# Designing an antibody Fv against Q58766

The target is the protein with UniProt accession Q58766: MIIMYAIGIGDNKEEVLKAYEKLKEEGIEVELIDNPKLLVDKLLDGEIDGAVRGSLSSSKVILYLRERIGKFYRASILKNPFTNGIFLLSPVGIDDISEDKNERIKDKIRIIEFASNFLKNYNIKAKVAVLSGGRLGDLGRNKVVDETIYEAEEIVEHFKGNVDIIHNGILIEEYLKDGYNIIIAVDGITGNLIFRCLGLICKIPGYGAVILSDKNVNFIDTSRNANWERYYNAIKFLIGGDFG

The starting heavy (HC) and light (LC) chains, each numbered sequentially: VH: QVQLVQSGSELKKPGASVKVSCKASGYTFTSYGMNWVRQAPGQGLEWMGWINTRTGDPTYAQGFTGRFVFSLDTSVSTAYLQISSLKAEDTAVYYCARHYDWSYFDYWGQGTLVTVSS VL: DIQLTQSPSFLSASVGDRVTITCRASQGISRYLAWYQQKPGKAPKLLIYAASTLQSGVPSRFSGSGSGTEFTLTISSLQPEDFATYYCQQLYSWPTFGGGTKVEIK

Predicted starting complex, target first:
Amino acid sequence: MIIMYAIGIGDNKEEVLKAYEKLKEEGIEVELIDNPKLLVDKLLDGEIDGAVRGSLSSSKVILYLRERIGKFYRASILKNPFTNGIFLLSPVGIDDISEDKNERIKDKIRIIEFASNFLKNYNIKAKVAVLSGGRLGDLGRNKVVDETIYEAEEIVEHFKGNVDIIHNGILIEEYLKDGYNIIIAVDGITGNLIFRCLGLICKIPGYGAVILSDKNVNFIDTSRNANWERYYNAIKFLIGGDFG
Amino acid sequence: QVQLVQSGSELKKPGASVKVSCKASGYTFTSYGMNWVRQAPGQGLEWMGWINTRTGDPTYAQGFTGRFVFSLDTSVSTAYLQISSLKAEDTAVYYCARHYDWSYFDYWGQGTLVTVSS
Amino acid sequence: DIQLTQSPSFLSASVGDRVTITCRASQGISRYLAWYQQKPGKAPKLLIYAASTLQSGVPSRFSGSGSGTEFTLTISSLQPEDFATYYCQQLYSWPTFGGGTKVEIK
């Protein structure tokens, strides 16, 4: 059986075509798909083995994917600037987790389970850090910050003893220095902002965002305005997990 | 008083199977992951993998993904290591060891010697 | 996998001696290193975790230091009950053990 991959092509056609031509030169067959619904349908119906959103509209592709598979979360794959490894940052979709407190905690628990399984498939031990808006010493200073701290502590307690998991507050830089490779943001807005700062401003190498779901979905989300290397690297990641 | 008590030594022929038990007491079994460690005669310690005692999901170290199976019976707070198609090189002491939060293995079973000879 | 290299593999020492054992990691592991003592026919016993934190009930003559790639276990005044094999272990990633250091009476 021939393994088939696809890249979505919408705006930014020149950069997608550059990635396509480079992959073709390397003997990697990739289908270019300009229809959001068709990209998702071919992936989920098994006609292709993996897909990159490419330069197609995020809202159209993600909405239709949610219609087909229900609730899922997104995690950005980023290179750890202090180590030779990667880390997953989740949630990064602004609407990925509930506004309701109890459902939000359940969402983060599911993200940790799915992200841990994702890393297990690459033979990487999950090391989970749950962010909050402060440190334990900050309790009583701000009601919103206190709530984030209590929620992080509850999540850690849920996993303690079976998952390598920690909460030491807002200190993402210390987590990354210590090799934590699953970073759980307070919410989708916070996670998205962290990604934009690290990936887009500081230009830490990134490999797109994976879909975290109870369904096995081999899909990488990419910016519609990315350079060709990002589309190329996303396909290479789907094929063999090369973080090069 | 945390305690891990393993089943007794086993003498087996090549091609047979063995199942080593590790019974935990003194703590909430499903709150701590269980590791298996091999030590061949005169050799060092070799991590074989672990099992999540809450979910029953095992993880095997490289080289232990075939004939080695971790399992649980949470009703009796017991973890199991099963080795199928035994080979002479499987002769070793097998330890179970608990981890709290991946900082260290704080409690160890006494070890189970498995001897494989024709 | 992260390789741990212990040195020496073997040492001979007298009661009262200061003994230093080193463990070198193939990549940075921060402080995620533990030391174990093993006597013949017995399970390993935890001495030190997080590179330098002494486990409850372990005599104060044992100490650990290091971070990153270089770690040491020190026994300040060797006692008769300290003749054993010592192992380092990293838990930064999937656990691996050092090859061991056997400490014997001179």

All structures and binding outcomes here are predictions from a modeled interface, not measurements.

## The HC CDR3 loop

What happens with HC Y32->H/D101->Y, where Y32 only grazes target G161 and N162, and D101 grazes target D164?

Computed binding probably goes down, so the starting design remains the parent sequence, the best so far on which each step builds. HC H32 rests against target G161, while HC Y101 meets target K160 through packing and a backbone hydrogen bond. Packing lost by HC W102, LC Y92 and LC W94 may outweigh those gains.

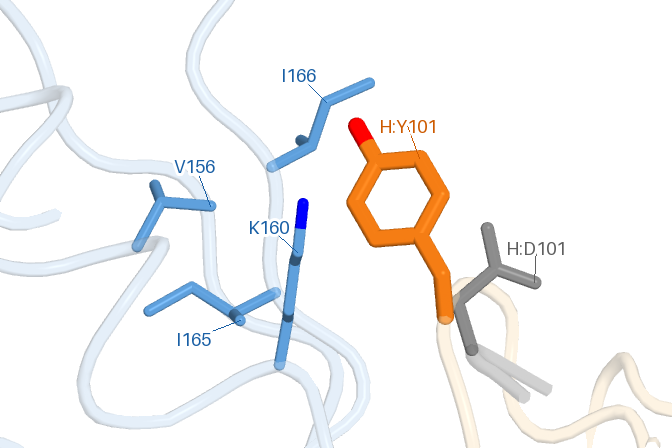
HC D101->Y, with the old side chain gray, the new one orange, and target V156, K160, I165 and I166 blue. In every panel, a dashed line is a polar contact in that particular model; the description keeps to bonds found in a majority of the models.

How does HC D101->S fare alone, replacing the aspartate that brushes target D164?

It is predicted to destabilize the complex greatly and is dropped. The modeled binder has no reliable placement, so contacts cannot explain the loss.

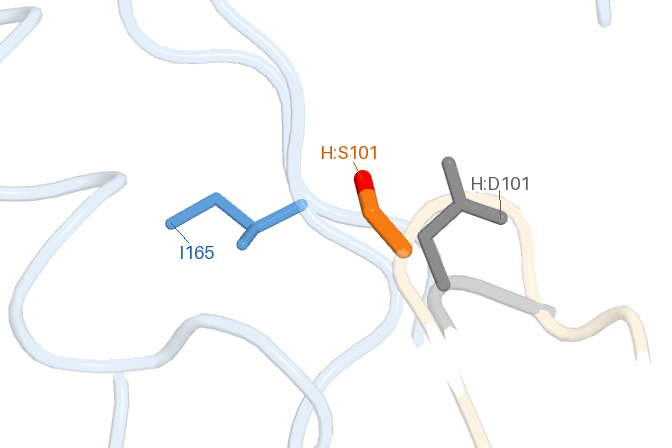
HC D101->S beside target I165.

Next comes HC D101->N/S103->A. With D101 skimming target D164 and S103 making no lasting contact, what should follow?

Computed binding goes up, and both substitutions enter the parent sequence. HC N101 hydrogen-bonds to the backbone of target G161 through both its backbone and its side chain, and HC Y100 settles against the same glycine. Unlike aspartate, asparagine has a side chain that donates hydrogen bonds, which plausibly suits an exposed loop backbone. HC A103 finds no partner but may still share the credit.

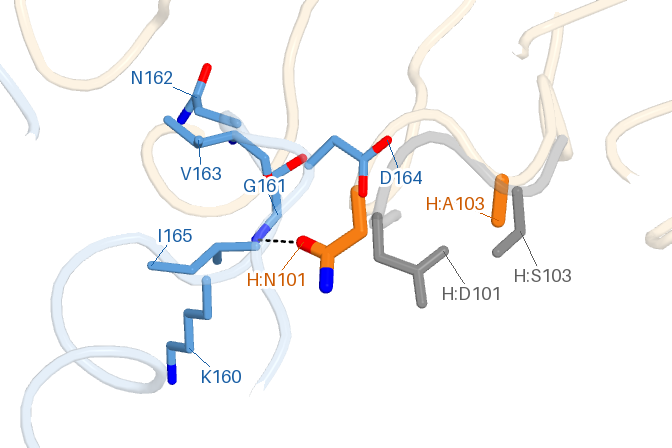
HC D101->N/S103->A with target residues K160 through I165.

What if HC N101->T/A103->S replaces the asparagine bonded to target G161, along with the contact-free alanine?

Computed binding falls sharply, and the parent sequence stays. Neither new residue holds a contact, and HC H99 and W102 lose hydrogen bonds to the backbone of target N162, as LC W94 does with target N123. The short, branched threonine may distort the loop, although the serine could contribute.

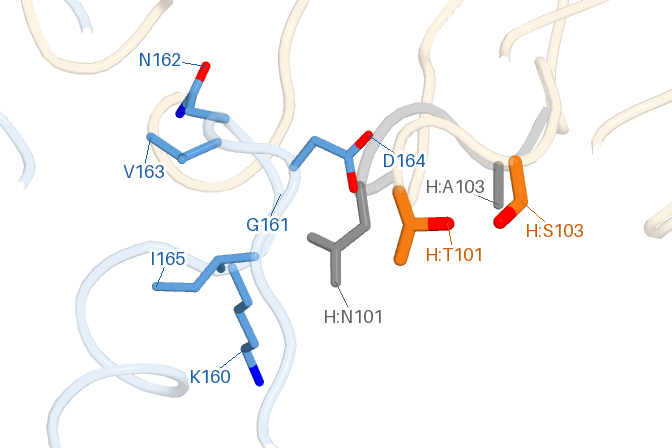
HC N101->T/A103->S near target residues K160 through I165.

Starting from the same asparagine on target G161 and the same unengaged alanine, what does HC N101->Q/A103->S do?

This pair is predicted to destabilize the complex and is not kept. HC Q101 retains the backbone-to-backbone bond with target G161 but lacks the side-chain bond, and LC S93 releases target K125. Glutamine's extra carbon may misplace the amide, though the return of serine again clouds the cause.

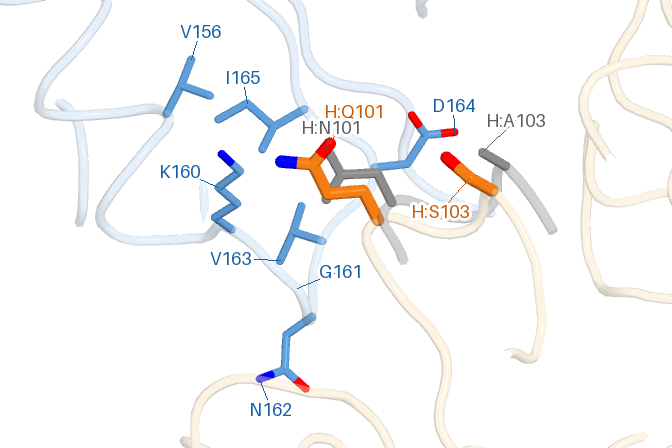
HC N101->Q/A103->S with target V156 and K160 through I165.

## The CDR1 loops and their neighbors

Consider HC S31->D/A103->D with LC L91->Y. HC S31 lightly touches target K160, G161 and N162, HC A103 has no partner, and the LC L91 backbone bonds to target K125. What is the effect?

Computed binding goes down, leaving the parent sequence as it is. HC D31 stays loosely engaged, LC Y91 keeps the backbone bond, and HC D103 forms a salt bridge with target K125. However, HC W102 loses its packing on that lysine and its bond to target N162. The new charge pair or the bulkier tyrosine may displace the tryptophan.

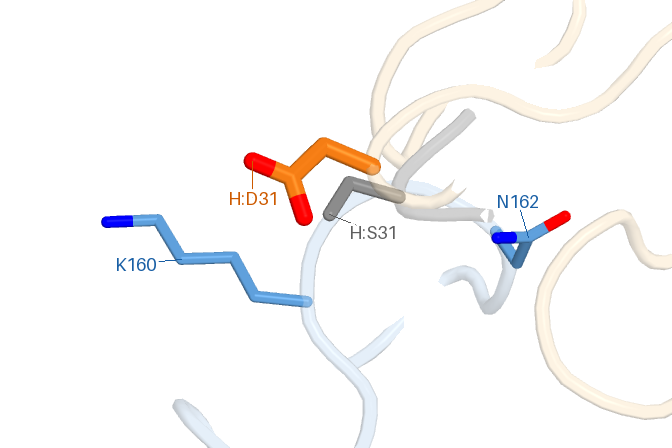
HC S31->D beside target K160 and N162.

Now HC S31->D comes with LC Y32->W/A50->K. HC S31 skims target K160 through N162, LC Y32 lies against target D178, and LC A50 makes no steady contact. How does this combination fare?

It is predicted to stabilize the complex, and all three substitutions are carried forward. HC D31 packs against target K160 and forms a backbone bond with target G161. LC W32 spreads across target K127, D178 and Y180 and bonds to the D178 backbone, while LC K50 stays unengaged. HC N101 shifts its side-chain bond to the backbone of target I165. A broader ring and an acid near a lysine are both plausible contributors, but this step cannot separate them.

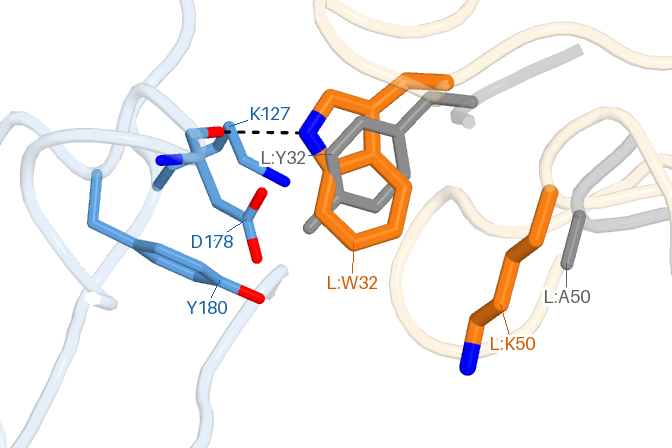
LC Y32->W/A50->K with target K127, D178 and Y180.

HC T30 bonds to target N162 through its backbone. Does HC T30->F matter?

Computed binding drops, so threonine stays. HC F30 preserves the bond, but its ring finds nothing on the target to cover. Across the interface, LC R31 loses a salt bridge to target D178 and LC W94 loses a bond to target N123, suggesting that the bulk shifts how the whole binder sits.

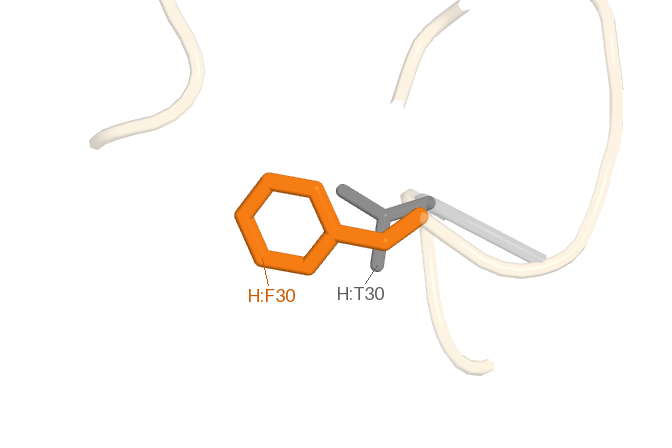
HC T30->F, with no target residue close enough to be drawn.

What follows from HC D31->S with LC W32->Y, when the aspartate engages target K160 and G161 and the tryptophan covers target K127, D178 and Y180?

The double reversal is predicted to destabilize the complex and is set aside. HC S31 only brushes the target loop, and LC Y32 packs against target K127 alone. LC K50 is still present, so it apparently cannot sustain the earlier gain by itself.

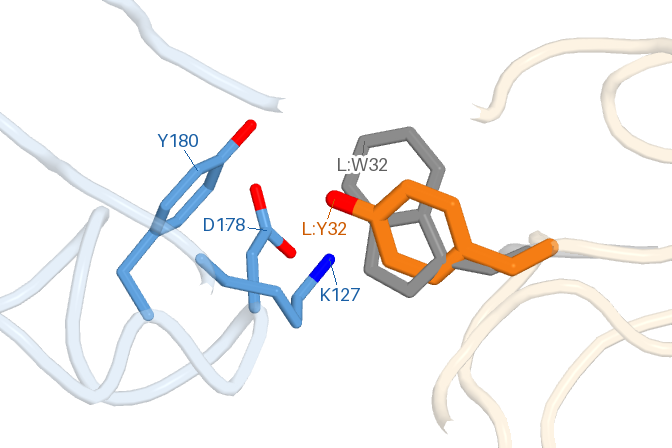
LC W32->Y beside target K127, D178 and Y180.

## The interface rim and the patch around target D178

Take HC Q62->E/A103->E with LC W32->Y. Neither HC Q62, in the framework, nor HC A103 holds a target contact, while LC W32 spans target K127, D178 and Y180. What is the net result?

Computed binding is about the same, and the parent sequence is retained. Neither glutamate finds a partner, LC Y32 only grazes the patch, and HC D31 loses its bond to target G161. The contacts do not explain why these losses cost so little.

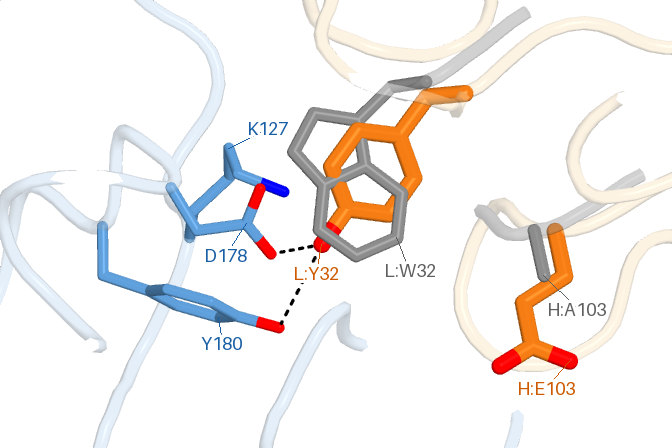
LC W32->Y and HC A103->E with target K127, D178 and Y180.

What does HC A103->E do by itself, at a position with no lasting target contact?

Computed binding goes up slightly, and HC E103 joins the parent sequence. No contacts change. Longer-range attraction to a lysine such as target K125 is one possible reason.

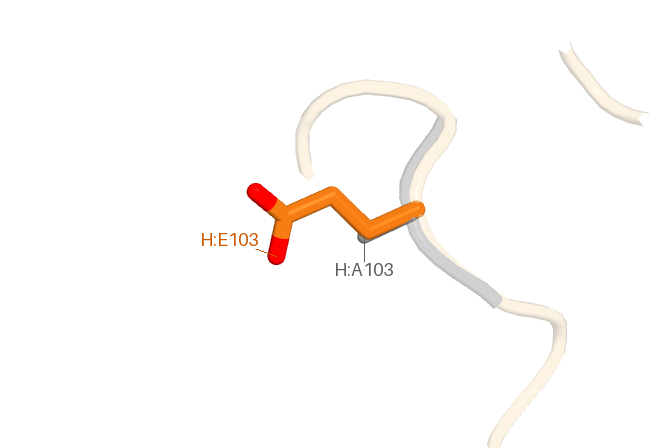
HC A103->E, with no target residue near enough to appear.

Suppose HC E103->D shortens that unpaired acid while LC W32->Y replaces the ring on target K127, D178 and Y180. Where does that leave the design?

Predicted stability hardly moves, and neither substitution is adopted. HC D103 has no steady partner here, and HC D31 loosens from target K160 and G161. LC Y32 packs against target D178 and hydrogen-bonds to it, which may compensate for its smaller ring.

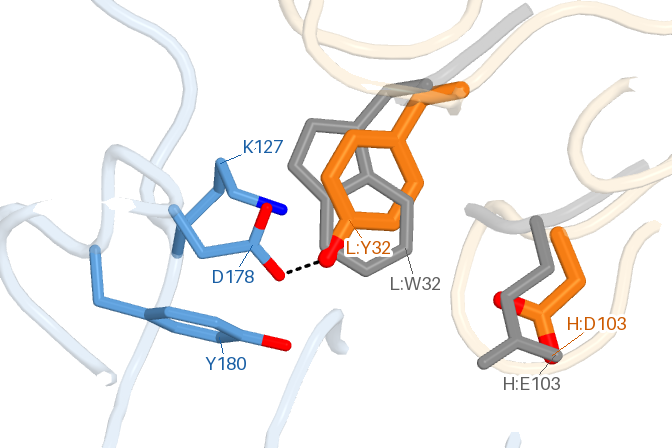
LC W32->Y and HC E103->D with target K127, D178 and Y180.

In LC CDR1, G28 has no steady contact, R31 forms a salt bridge with target D178, and W32 covers target K127, D178 and Y180. What comes of LC G28->S/R31->S/W32->Y?

Computed binding stays roughly level, so the parent sequence stands. Neither serine engages the target, but LC Y32 packs against and hydrogen-bonds to target K127 and D178. Those bonds may offset the lost salt bridge, or the bridge may be worth little, as is common for exposed charge pairs.

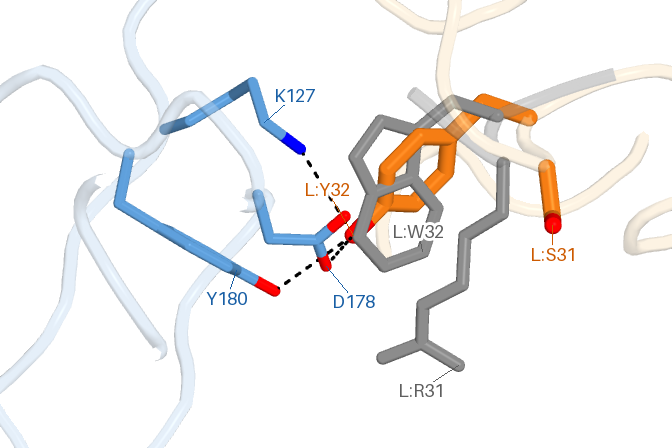
LC R31->S/W32->Y near target K127, D178 and Y180.

How about HC D31->E with LC W32->Y, changing the aspartate on target K160 and G161 and the tryptophan on target K127, D178 and Y180?

The complex is predicted to be about as stable as before, and the parent sequence is unchanged. HC E31 only skims the loop, while LC Y32 packs against and bonds to target D178. HC N101 regains its side-chain bond to target G161, perhaps helping to balance the exchange.

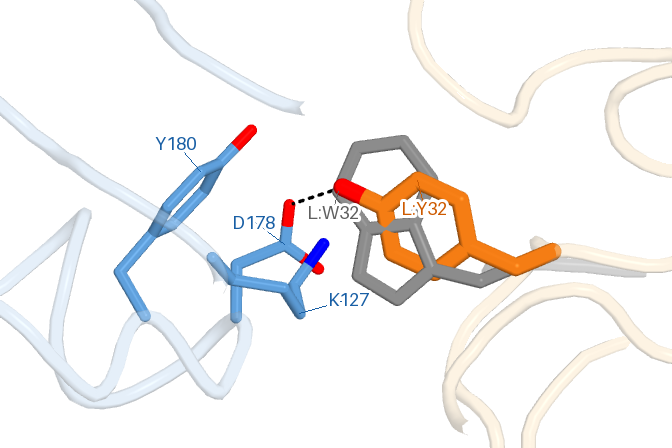
LC W32->Y with target K127, D178 and Y180.

## The whole interface

The best design carries HC S31->D/D101->N/S103->E and LC Y32->W/A50->K. Its computed binding is far above that of the start, and its interface is modeled with confidence.

Its sequence: VH: QVQLVQSGSELKKPGASVKVSCKASGYTFTDYGMNWVRQAPGQGLEWMGWINTRTGDPTYAQGFTGRFVFSLDTSVSTAYLQISSLKAEDTAVYYCARHYNWEYFDYWGQGTLVTVSS VL: DIQLTQSPSFLSASVGDRVTITCRASQGISRWLAWYQQKPGKAPKLLIYKASTLQSGVPSRFSGSGSGTEFTLTISSLQPEDFATYYCQQLYSWPTFGGGTKVEIK

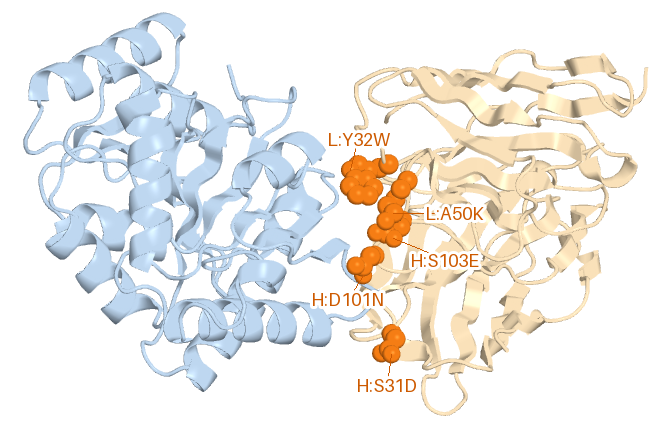
The final complex, with the target pale blue, the binder pale orange and the side chains that differ from the start as orange spheres.

The predictions favor a binder that grips target K160 through I165 with hydrogen bonds, many to the backbone, and with aromatic packing from HC W50, Y100 and W102. HC position 101 appears especially sensitive. The favored designs have asparagine there, although it is never tested apart from a change at HC position 103.

Around this center, the modeled interface pairs HC D57 with target K120 and HC R54 with target E113, and lays LC W94 across target N123 through K125. The predictions favor an acid at HC position 31, near target K160, together with an aromatic ring at LC position 32. Tryptophan covers the most there, but several tyrosine designs that keep the acid do about as well. Glutamate at HC position 103 adds a little.

The predictions argue against serine at HC position 101, and against the combinations containing threonine, glutamine or probably tyrosine there. They also disfavor phenylalanine at HC position 30, and suggest caution when a new contact comes at the expense of those made by HC W102 or LC W94.